# Reading a nanobody's grip on the pectin degradation protein KdgF

Picture the patch of target that this binder covers: the edge of a β-sheet, with a proline-bearing loop running into it and another loop segment alongside. It mixes greasy spots, an aromatic ring, exposed backbone and a few charges. The target is the pectin degradation protein KdgF from Armatimonadota, or possibly one domain of it, and the binder is a nanobody, a single antibody domain that reaches out with three loops, CDR1, CDR2 and CDR3.

Everything here, from the poses to the verdicts on binding, was inferred from predicted structures; nobody measured any of it.

Residues are numbered straight along each chain as shown, not by an antibody scheme.

Target, KdgF: MDATLFRWNEVAEDNPIPLLTRRTVKGERMMAARVRLEPGCVVAEHRHESEQIAVVLSGHVRWGLGEKGTPGFRYQEMRGGEVMVLPSNFPHSLEVYEAAEIIDFLTPIGPMGVDSQKS

Starting nanobody: QVQLQESGGGLVQAGGSLRLSCAASGSTFPFKLMGWYRQAPGKLRELVAAIFDDGYAYYADSVKGRFTISRDNAKNTVYLQMNSLKAEDTAVYYCNARLIVRGRVDDYWGQGTQVTVSS

In silico complex, binder last:
């Protein structure tokens, strides 16, 4: 197995939900998804096996952390330069206030929340 | 079916104030985002201010501290209070409402209202 170079501008882009485009690079054990989000984008509450590290490069977003309606639920706003760690199977949601760019790292490779959203 | 009606534009002297209103009709769902854009002659339409259904508001840098956006969700109406007006604020102001339903994004626009700031 050898090292492989990817250039973001050459990676295929998809649009899994409205107001969100994504480019994904997959290794053997982990993946990186570079995501562009427009104001009003909503990723509904979900969870997944993969641990996720979300690096907000720019913009303004609000996470819903935990299961809504339970005592542990809270909102957390994030802006450029901030990083969120979402543990395996931790419920979370996202709302976009100002146009944002995020790189999401997931391990192991698996579906992201946007892959489970109805469209 | 969705219609947006702006009001409140007109002629005002520099340093003065105006309050714009935009009432939306014809939607059975609340608008996620409402806002104001403006277009001066020979320029592109630009964002002035926008406000989410939860009250989060954001502004163009050129109007921060002078303009205040607010909304009345029960009336589906968005307001723009414009204080300390400058000649550079002269433009047609357009109301925008964004509806997000079942993975679809619909943008609606008003016809525009003229704001003219005399020196």
């Amino acid at each position: 197995m050898d090292a492989t170079l990817f250039r973001w501008n050459e990676v295929a882009e998809d649009n899994p939900i409205p107001l969100l485009t994504r480019r994904t690079v997959k290794g053997e054990r982990m993946m990186a998804a570079r995501v562009r989000l427009e104001p009003g984008c909503v990723v509904a509450e979900h969870r997944h096996e993969s641990e996720q590290i979300a690096v907000v490069l720019s913009g303004h977003v609000r996470w819903g952390l935990g299961e809504k309606g339970t005592p542990g639920f809270r909102y957390q706003e994030m802006r450029g330069g901030e990083v969120m760690v979402l543990p395996s199977n931790f419920p979370h949601s996202l709302e976009v206030y100002e146009a944002a760019e995020i790189i999401d790292f997931l391990t192991p490779i698996g579906p992201m929340g946007v892959d489970s959203q109805k469209s | 079916q969705v219609q947006l009606q702006e009001s409140g534009g007109g002629l005002v002297q520099a340093g003065g104030s105006l309050r714009l209103s935009c009432a939306a009709s014809g939607s059975t769902f609340p608008f996620k985002l409402m806002g104001w854009y403006r277009q001066a002659p020979g320029k592109l339409r630009e964002l002035v201010a926008a406000i989410f259904d939860d009250g989060y508001a954001y502004y163009a840098d050129s109007v921060k501290g002078r303009f205040t956006i607010s909304r009345d969700n029960a009336k589906n109406t968005v307001y723009l209070q414009m204080n300390s007006l400058k000649a550079e604020d002269t433009a047609v102001y357009y109301c925008n409402a964004r509806l997000i339903v079942r993975g679809r994004v619909d943008d609606y626009w008003g016809q525009g209202t003229q704001v003219t700031v005399s020196s």

In the starting model, CDR1 offered K32 to the target's E95 as a salt bridge and rested L33 on P39. From CDR2, F52 lay over P39, G40 and Y97, D54 paired with R62, and Y56 reached H60, Y97 and E98. CDR3 brought R98 to L19 and to the backbone of P39, I100 to G40, and V105 to P18 and L19. Each design below was compared with the running best, which at the outset was this nanobody.

## CDR3 over the strand and its loop

The first design carried the edits I100V/R104L. It ranked better than the starting nanobody and became the running best. I100 had rested on the target's G40; V100 sat against A44 instead. R104 had made only slight contact with P18, and L104 made equally slight contact with A44. The whole pose shifted, and not every change looked helpful: the binder's R98 lost its hydrogen bond to the backbone of P39, and K32 moved near two positive target residues, R62 and K68. The contacts don't explain the gain, and the two edits can't be separated.

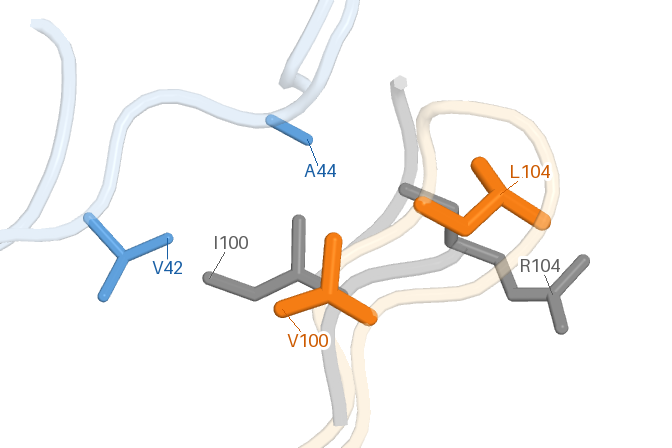
I100V/R104L with the target's V42 and A44: old side chains gray, new ones orange, target residues blue, and the old binder laid onto the new pose. Dashes in these pictures mark polar contacts in a single prediction; the text follows the consensus of the predictions, so the two can differ.

## CDR2 beside P39 and Y97

Next came Y58L, at the far end of CDR2. This design ranked far better and was carried forward. In the shifted pose, Y58 had been lying on the target's P39 and G40. L58 stayed on P39 but now also met the ring of Y97. A plausible reason is that a compact, purely nonpolar side chain suits the space between a proline and an aromatic ring better than a bulkier one carrying a hydroxyl.

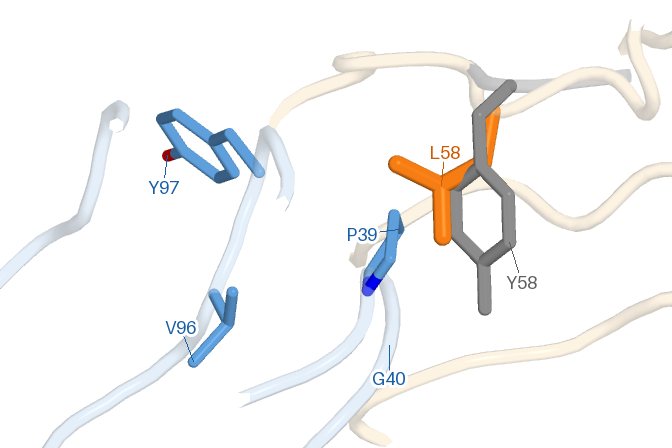
Y58L beside the target's P39, G40, V96 and Y97.

## CDR1 against the central strand

L33V trimmed a CDR1 side chain facing the target's strand. It outperformed the running best in silico and took its place. L33 had been packed on G40, whereas V33 only grazed G40 and V42. The more telling changes were nearby: K32 now lay along V42 and was no longer crowded by R62, the framework residue L47 reached P39, and R98 touched L19. Perhaps the smaller side chain let its neighbours settle closer, though that is an inference from the model.

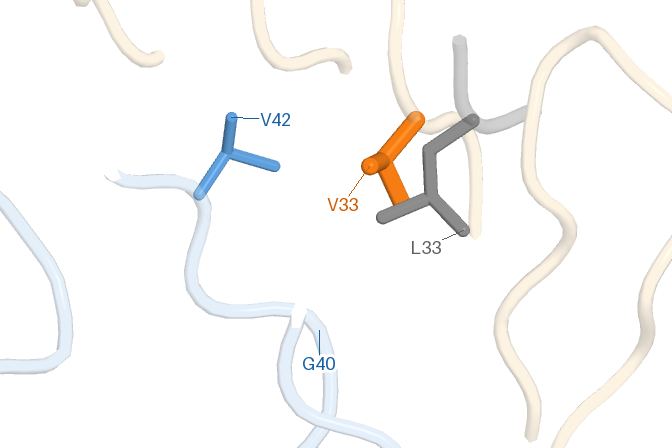
L33V facing the target's G40 and V42.

## The outer part of CDR3, and CDR2 again

L104T returned to CDR3, where L104 was by now covering the target's Q117 and S119. The design ranked worse, so L104 stayed. T104 made only glancing contact with A44 and K118. Threonine is shorter and more polar than leucine, which probably cost it nonpolar cover here.

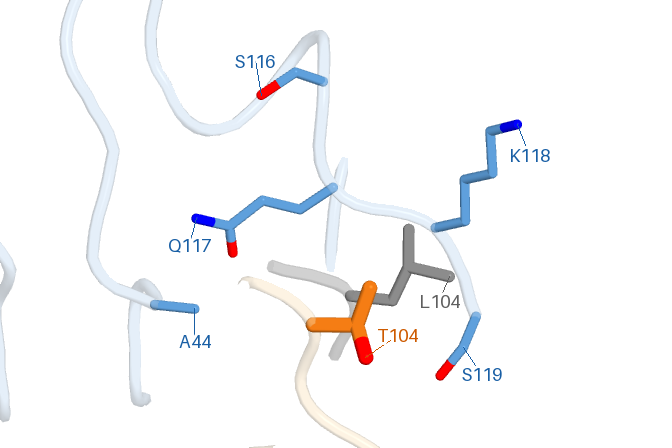
L104T near the target's A44, S116, Q117, K118 and S119.

Y56R/L58Y changed two CDR2 residues together. This design ranked far worse, and the running best was unchanged. Y56 had been stacked against the target's Y97. R56 kept that contact and gained a salt bridge with E77, but it also came close to R62, another positive charge. At the other position, Y58 held on to P39 and lost the contact with Y97 that L58 had made. The pair can't be split from this result alone, but Y58L had already been a large gain by itself in an earlier background, so restoring the tyrosine plausibly accounts for some of the loss.

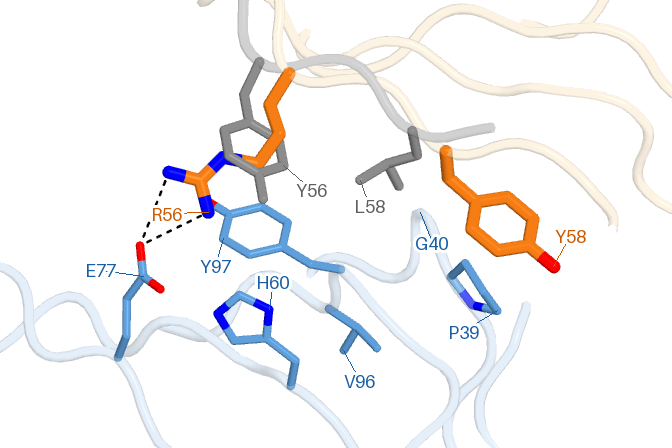
Y56R/L58Y with the target's P39, G40, H60, E77, V96 and Y97.

Y56L/L104P touched both loops at once. It too fell far behind, and neither edit was kept. L56 still rested on the target's Y97, much as Y56 had. P104, by contrast, made only loose contact along S116 to S119, where L104 had packed firmly on Q117 and S119. The neighbouring D106 also lost its hydrogen bond to S119. The visible damage was on the CDR3 side, but the design doesn't show how much each edit contributed.

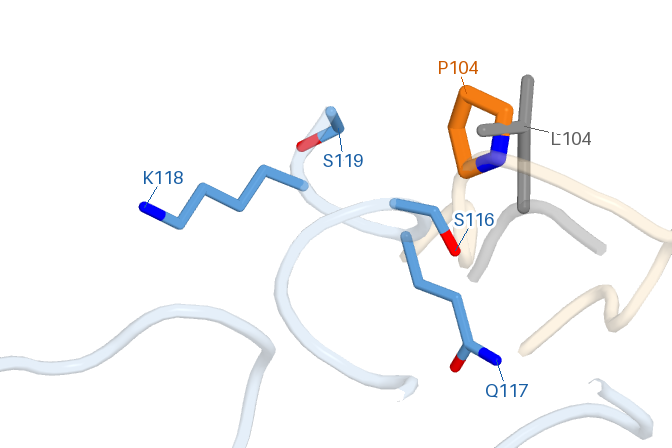
L104P alongside the target's S116, Q117, K118 and S119.

D106K replaced an acid with a base at the residue that had been hydrogen-bonded to the target's S119. It ranked worse, and D106 was retained. K106 still lay against S119, but without the hydrogen bond. Contacts also loosened elsewhere: R98 left L19, V100 left V42 and L104 left S119. Losing that polar contact is a reasonable part of the explanation.

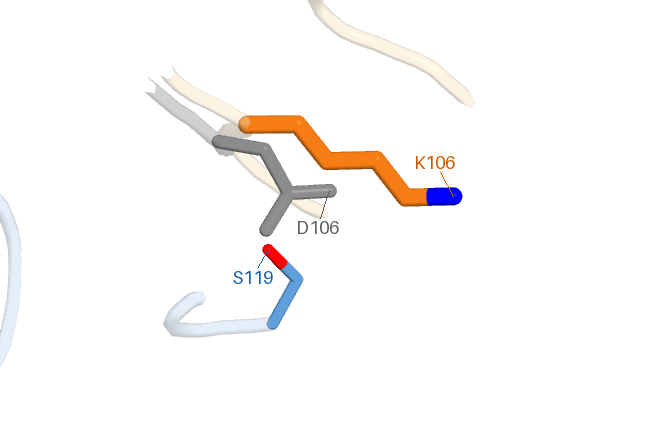
D106K at the target's S119.

## R98 and V105 at the loop-to-strand junction

R98I/V105T came next, with R98 the more heavily engaged of the two. In the running best its side chain lay on the target's L19 and V42 and hydrogen-bonded to the backbone of G40. The double edit ranked far worse and was dropped. I98 made only faint contact with L19 and G40, and it can't form that hydrogen bond. T105 preserved the backbone-to-backbone hydrogen bond with Q117 but lost the side-chain packing on the same residue. Both positions lost something, so the blame can't be divided here.

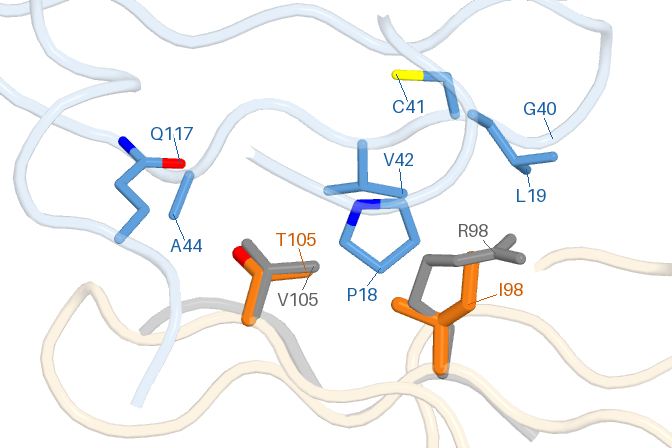
R98I/V105T around the target's P18, L19, G40, C41, V42, A44 and Q117.

## F52 on the aromatic patch

F52K/D106Y paired a CDR2 edit with one in CDR3. The design ranked far worse, and the model no longer placed the binder with any confidence. Before the change, F52 had covered the target's E95 and Y97, and D106 had held S119. Without a trustworthy pose there are no new contacts to interpret. Lysine does give up an aromatic ring for a flexible charge, but this pair can't show which edit did the harm.

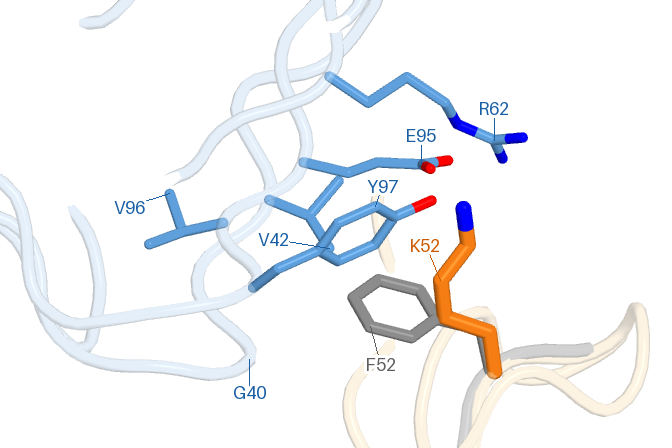
F52K laid onto the earlier design's pose, with the target's G40, V42, R62, E95, V96 and Y97.

F52V tested that CDR2 position by itself. Again the design ranked far worse and lost a dependable pose. This time only one residue had changed, so the predicted dependence on F52 is clear. Valine is nonpolar too, which suggests that being greasy isn't enough and that the size or the ring of phenylalanine matters.

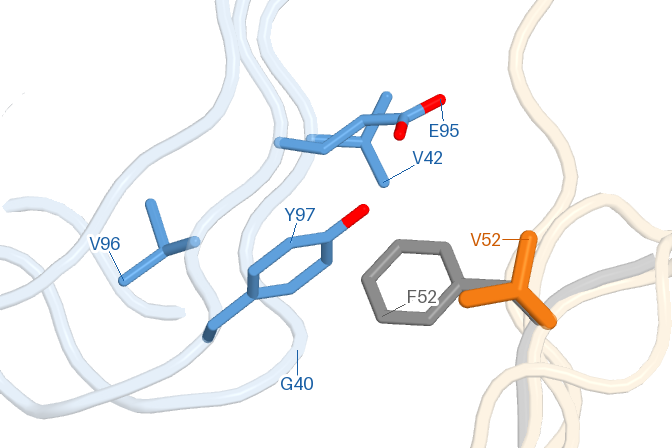
F52V laid onto the earlier design's pose, with the target's G40, V42, E95, V96 and Y97.

## CDR1 and R98 around V42

V33N put a polar side chain where V33 had been lightly touching the target's G40 and V42. It ranked far worse, leaving V33 in the running best. On paper N33 gained something, a hydrogen bond to the backbone of G40, and the binder's D53 picked up a salt bridge with R62. Yet R98 came away from both L19 and V42, and V100 also left V42. The likely lesson is that the new polar contacts didn't repay the nonpolar packing lost around them.

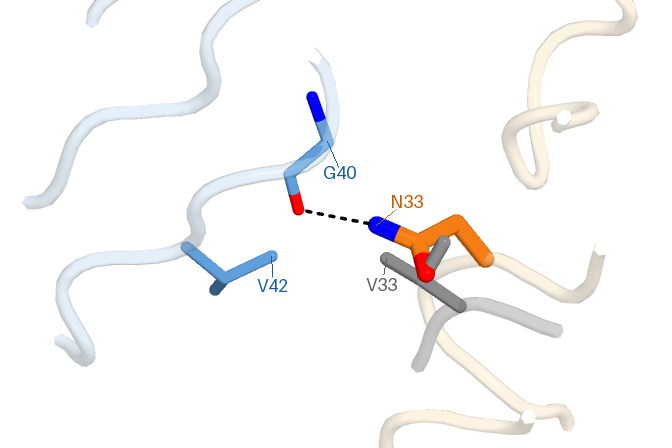
V33N facing the target's G40 and V42.

K32E/R98T altered two positive residues together. The result was far worse, and both originals stayed. K32 had paired with the target's E95 while lying along V42, despite having positive K68 nearby. E32 instead set a negative charge close to E95. T98 still touched V42, but lost L19 and the hydrogen bond to G40's backbone. Charge repulsion at E95 is a sensible suspect, though the R98 change could have been just as damaging.

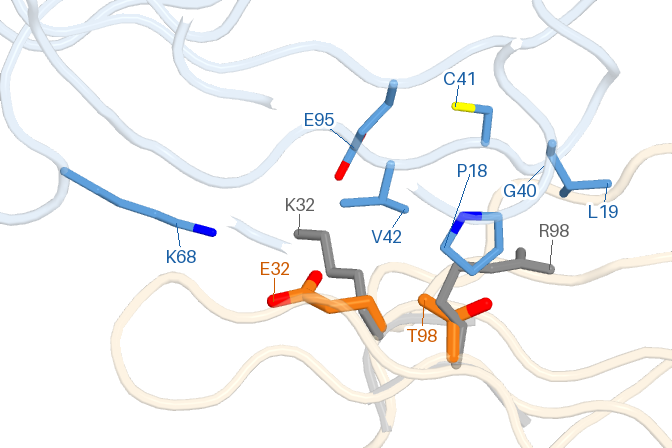
K32E/R98T with the target's P18, L19, G40, C41, V42, K68 and E95.

## The CDR3 edge: L104 and D107

L104V kept a nonpolar side chain over the target's Q117 and S119. It ranked about level with the running best, which was left as it was. V104 packed on the same two residues as L104. Valine is close to threonine in size, so the contrast with L104T points to polarity, more than length, as the problem there.

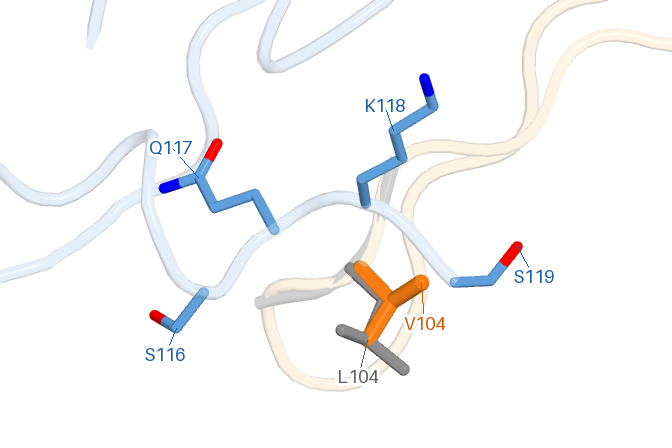
L104V over the target's S116, Q117, K118 and S119.

D107L moved to the neighbouring acid, which rested on the target's P18. The design ranked worse. L107 still rested on P18, so the local contact doesn't explain the drop. What did change was further along CDR3, where R98 and V100 both lost V42.

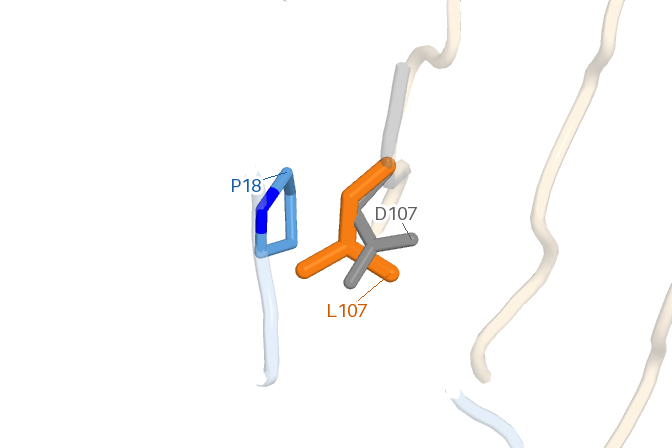
D107L at the target's P18.

## F52, R98 and D107 revisited

F52W swapped one aromatic side chain for a larger one. It ranked far worse, and F52 remained. W52 found plenty to touch, namely the target's G40, V96 and Y97, but its contact with E95 was gone. Around it, K32 left V42, L58 left Y97 and R98 left L19. Tryptophan's extra bulk may have pushed these neighbours out of place.

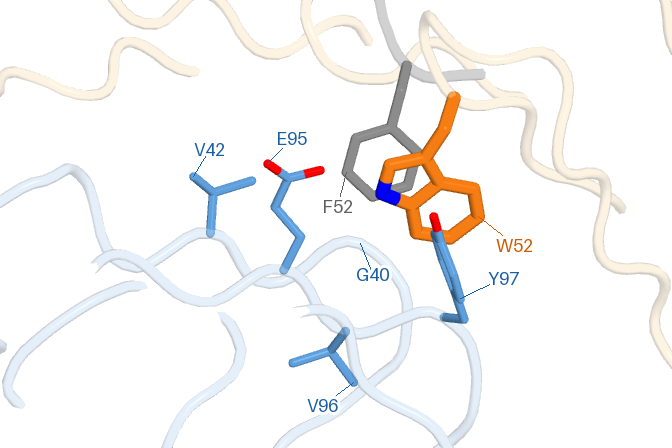
F52W with the target's G40, V42, E95, V96 and Y97.

R98K kept the positive charge and changed its shape. The design ranked worse. K98 still lay on the target's V42, but it lost L19 and the hydrogen bond to the backbone of G40. Positive charge alone therefore seems not to be what R98 supplies.

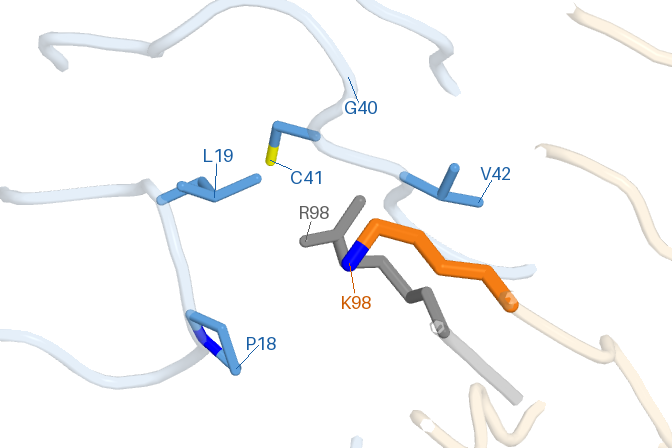
R98K near the target's P18, L19, G40, C41 and V42.

D107P also underperformed the running best in silico. P107 had no lasting contact with the target, whereas D107 had rested on P18. L47 lost P39, L58 lost Y97 and R98 lost L19. The missing contact at P18 may be part of the reason.

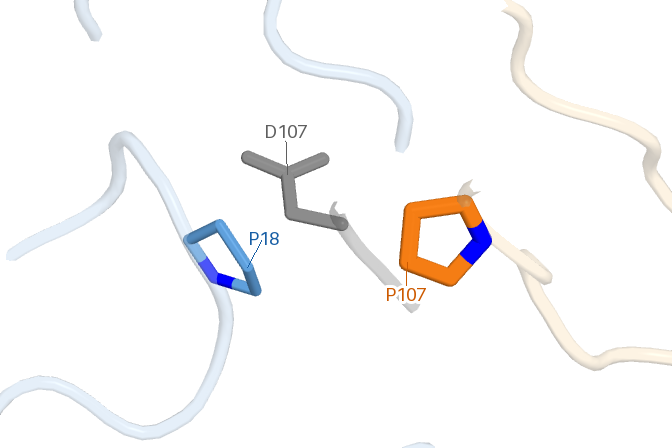
D107P at the target's P18.

D107Y ranked far worse, and D107 stayed once more. Y107 did rest on P18, yet R98 lost both L19 and V42, and V100 lost V42. As with leucine, touching P18 was not enough; a bulky side chain here may disturb the rest of CDR3.

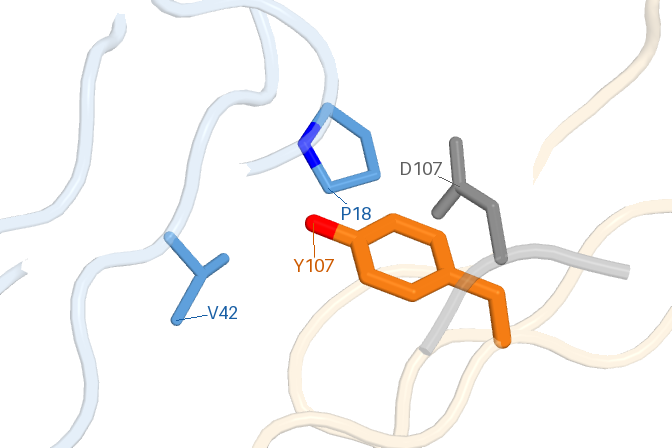
D107Y with the target's P18 and V42.

R98G removed the side chain altogether. It ranked far worse. G98 had no steady contact with the target, so the packing on L19 and V42 and the hydrogen bond to G40's backbone all vanished, and V100 left V42 as well. With a single edit, this loss can be laid to R98 itself.

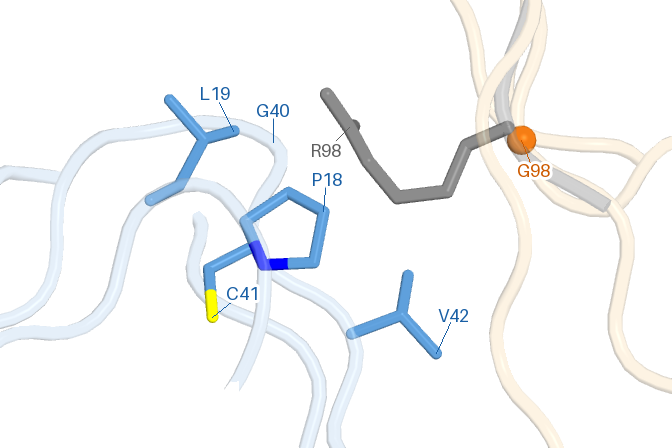
R98G near the target's P18, L19, G40, C41 and V42.

## The assembled interface

The overall best was the design that combined I100V/R104L, Y58L and L33V. It ranked far better than the starting nanobody, with a confidently predicted interface.

Final nanobody: QVQLQESGGGLVQAGGSLRLSCAASGSTFPFKVMGWYRQAPGKLRELVAAIFDDGYALYADSVKGRFTISRDNAKNTVYLQMNSLKAEDTAVYYCNARLVVRGLVDDYWGQGTQVTVSS

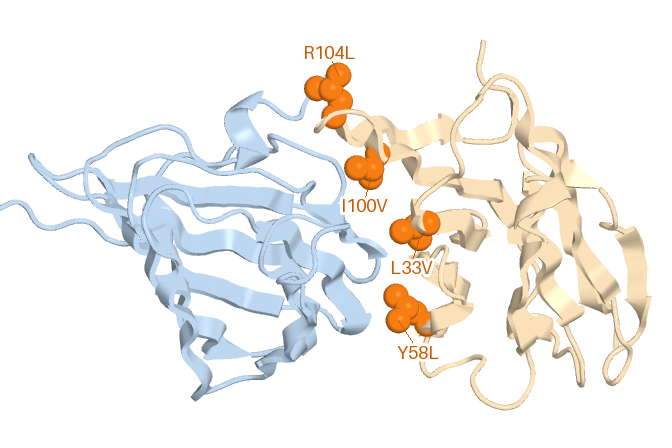
The whole final complex, target in pale blue and binder in pale orange, with the side chains that differ from the start as orange spheres.

## What this target wants from a binder

The predictions favor a phenylalanine at position 52, over the target's E95 and Y97. Valine and tryptophan each failed badly there on their own, so neither a smaller nonpolar group nor a larger aromatic one was a substitute.

They also favor arginine at 98, which combines packing on L19 and V42 with a hydrogen bond to the backbone of G40. Lysine was worse and glycine far worse; isoleucine and threonine appeared only in poor double edits.

Around these two, the surface favors modest nonpolar side chains: leucine at 58 between P39 and Y97, and valine at 33, where asparagine did badly. At 104, leucine or valine served equally over Q117 and S119, while threonine was worse and proline was tried only in a pair that failed. V100 arrived together with L104, so its own value remains open.

Acids suit the CDR3 edge. D106 was favored over lysine beside S119, and D107 over leucine, proline and tyrosine beside P18, although contacts explain the D107 results only partly.

K32 looks well matched to E95, and Y56 to Y97, but both were changed only alongside other residues, so that advice is tentative. The features to avoid are a negative charge facing E95, a positive one crowding R62, and any edit that gains a contact of its own while pulling R98 or V100 away from V42.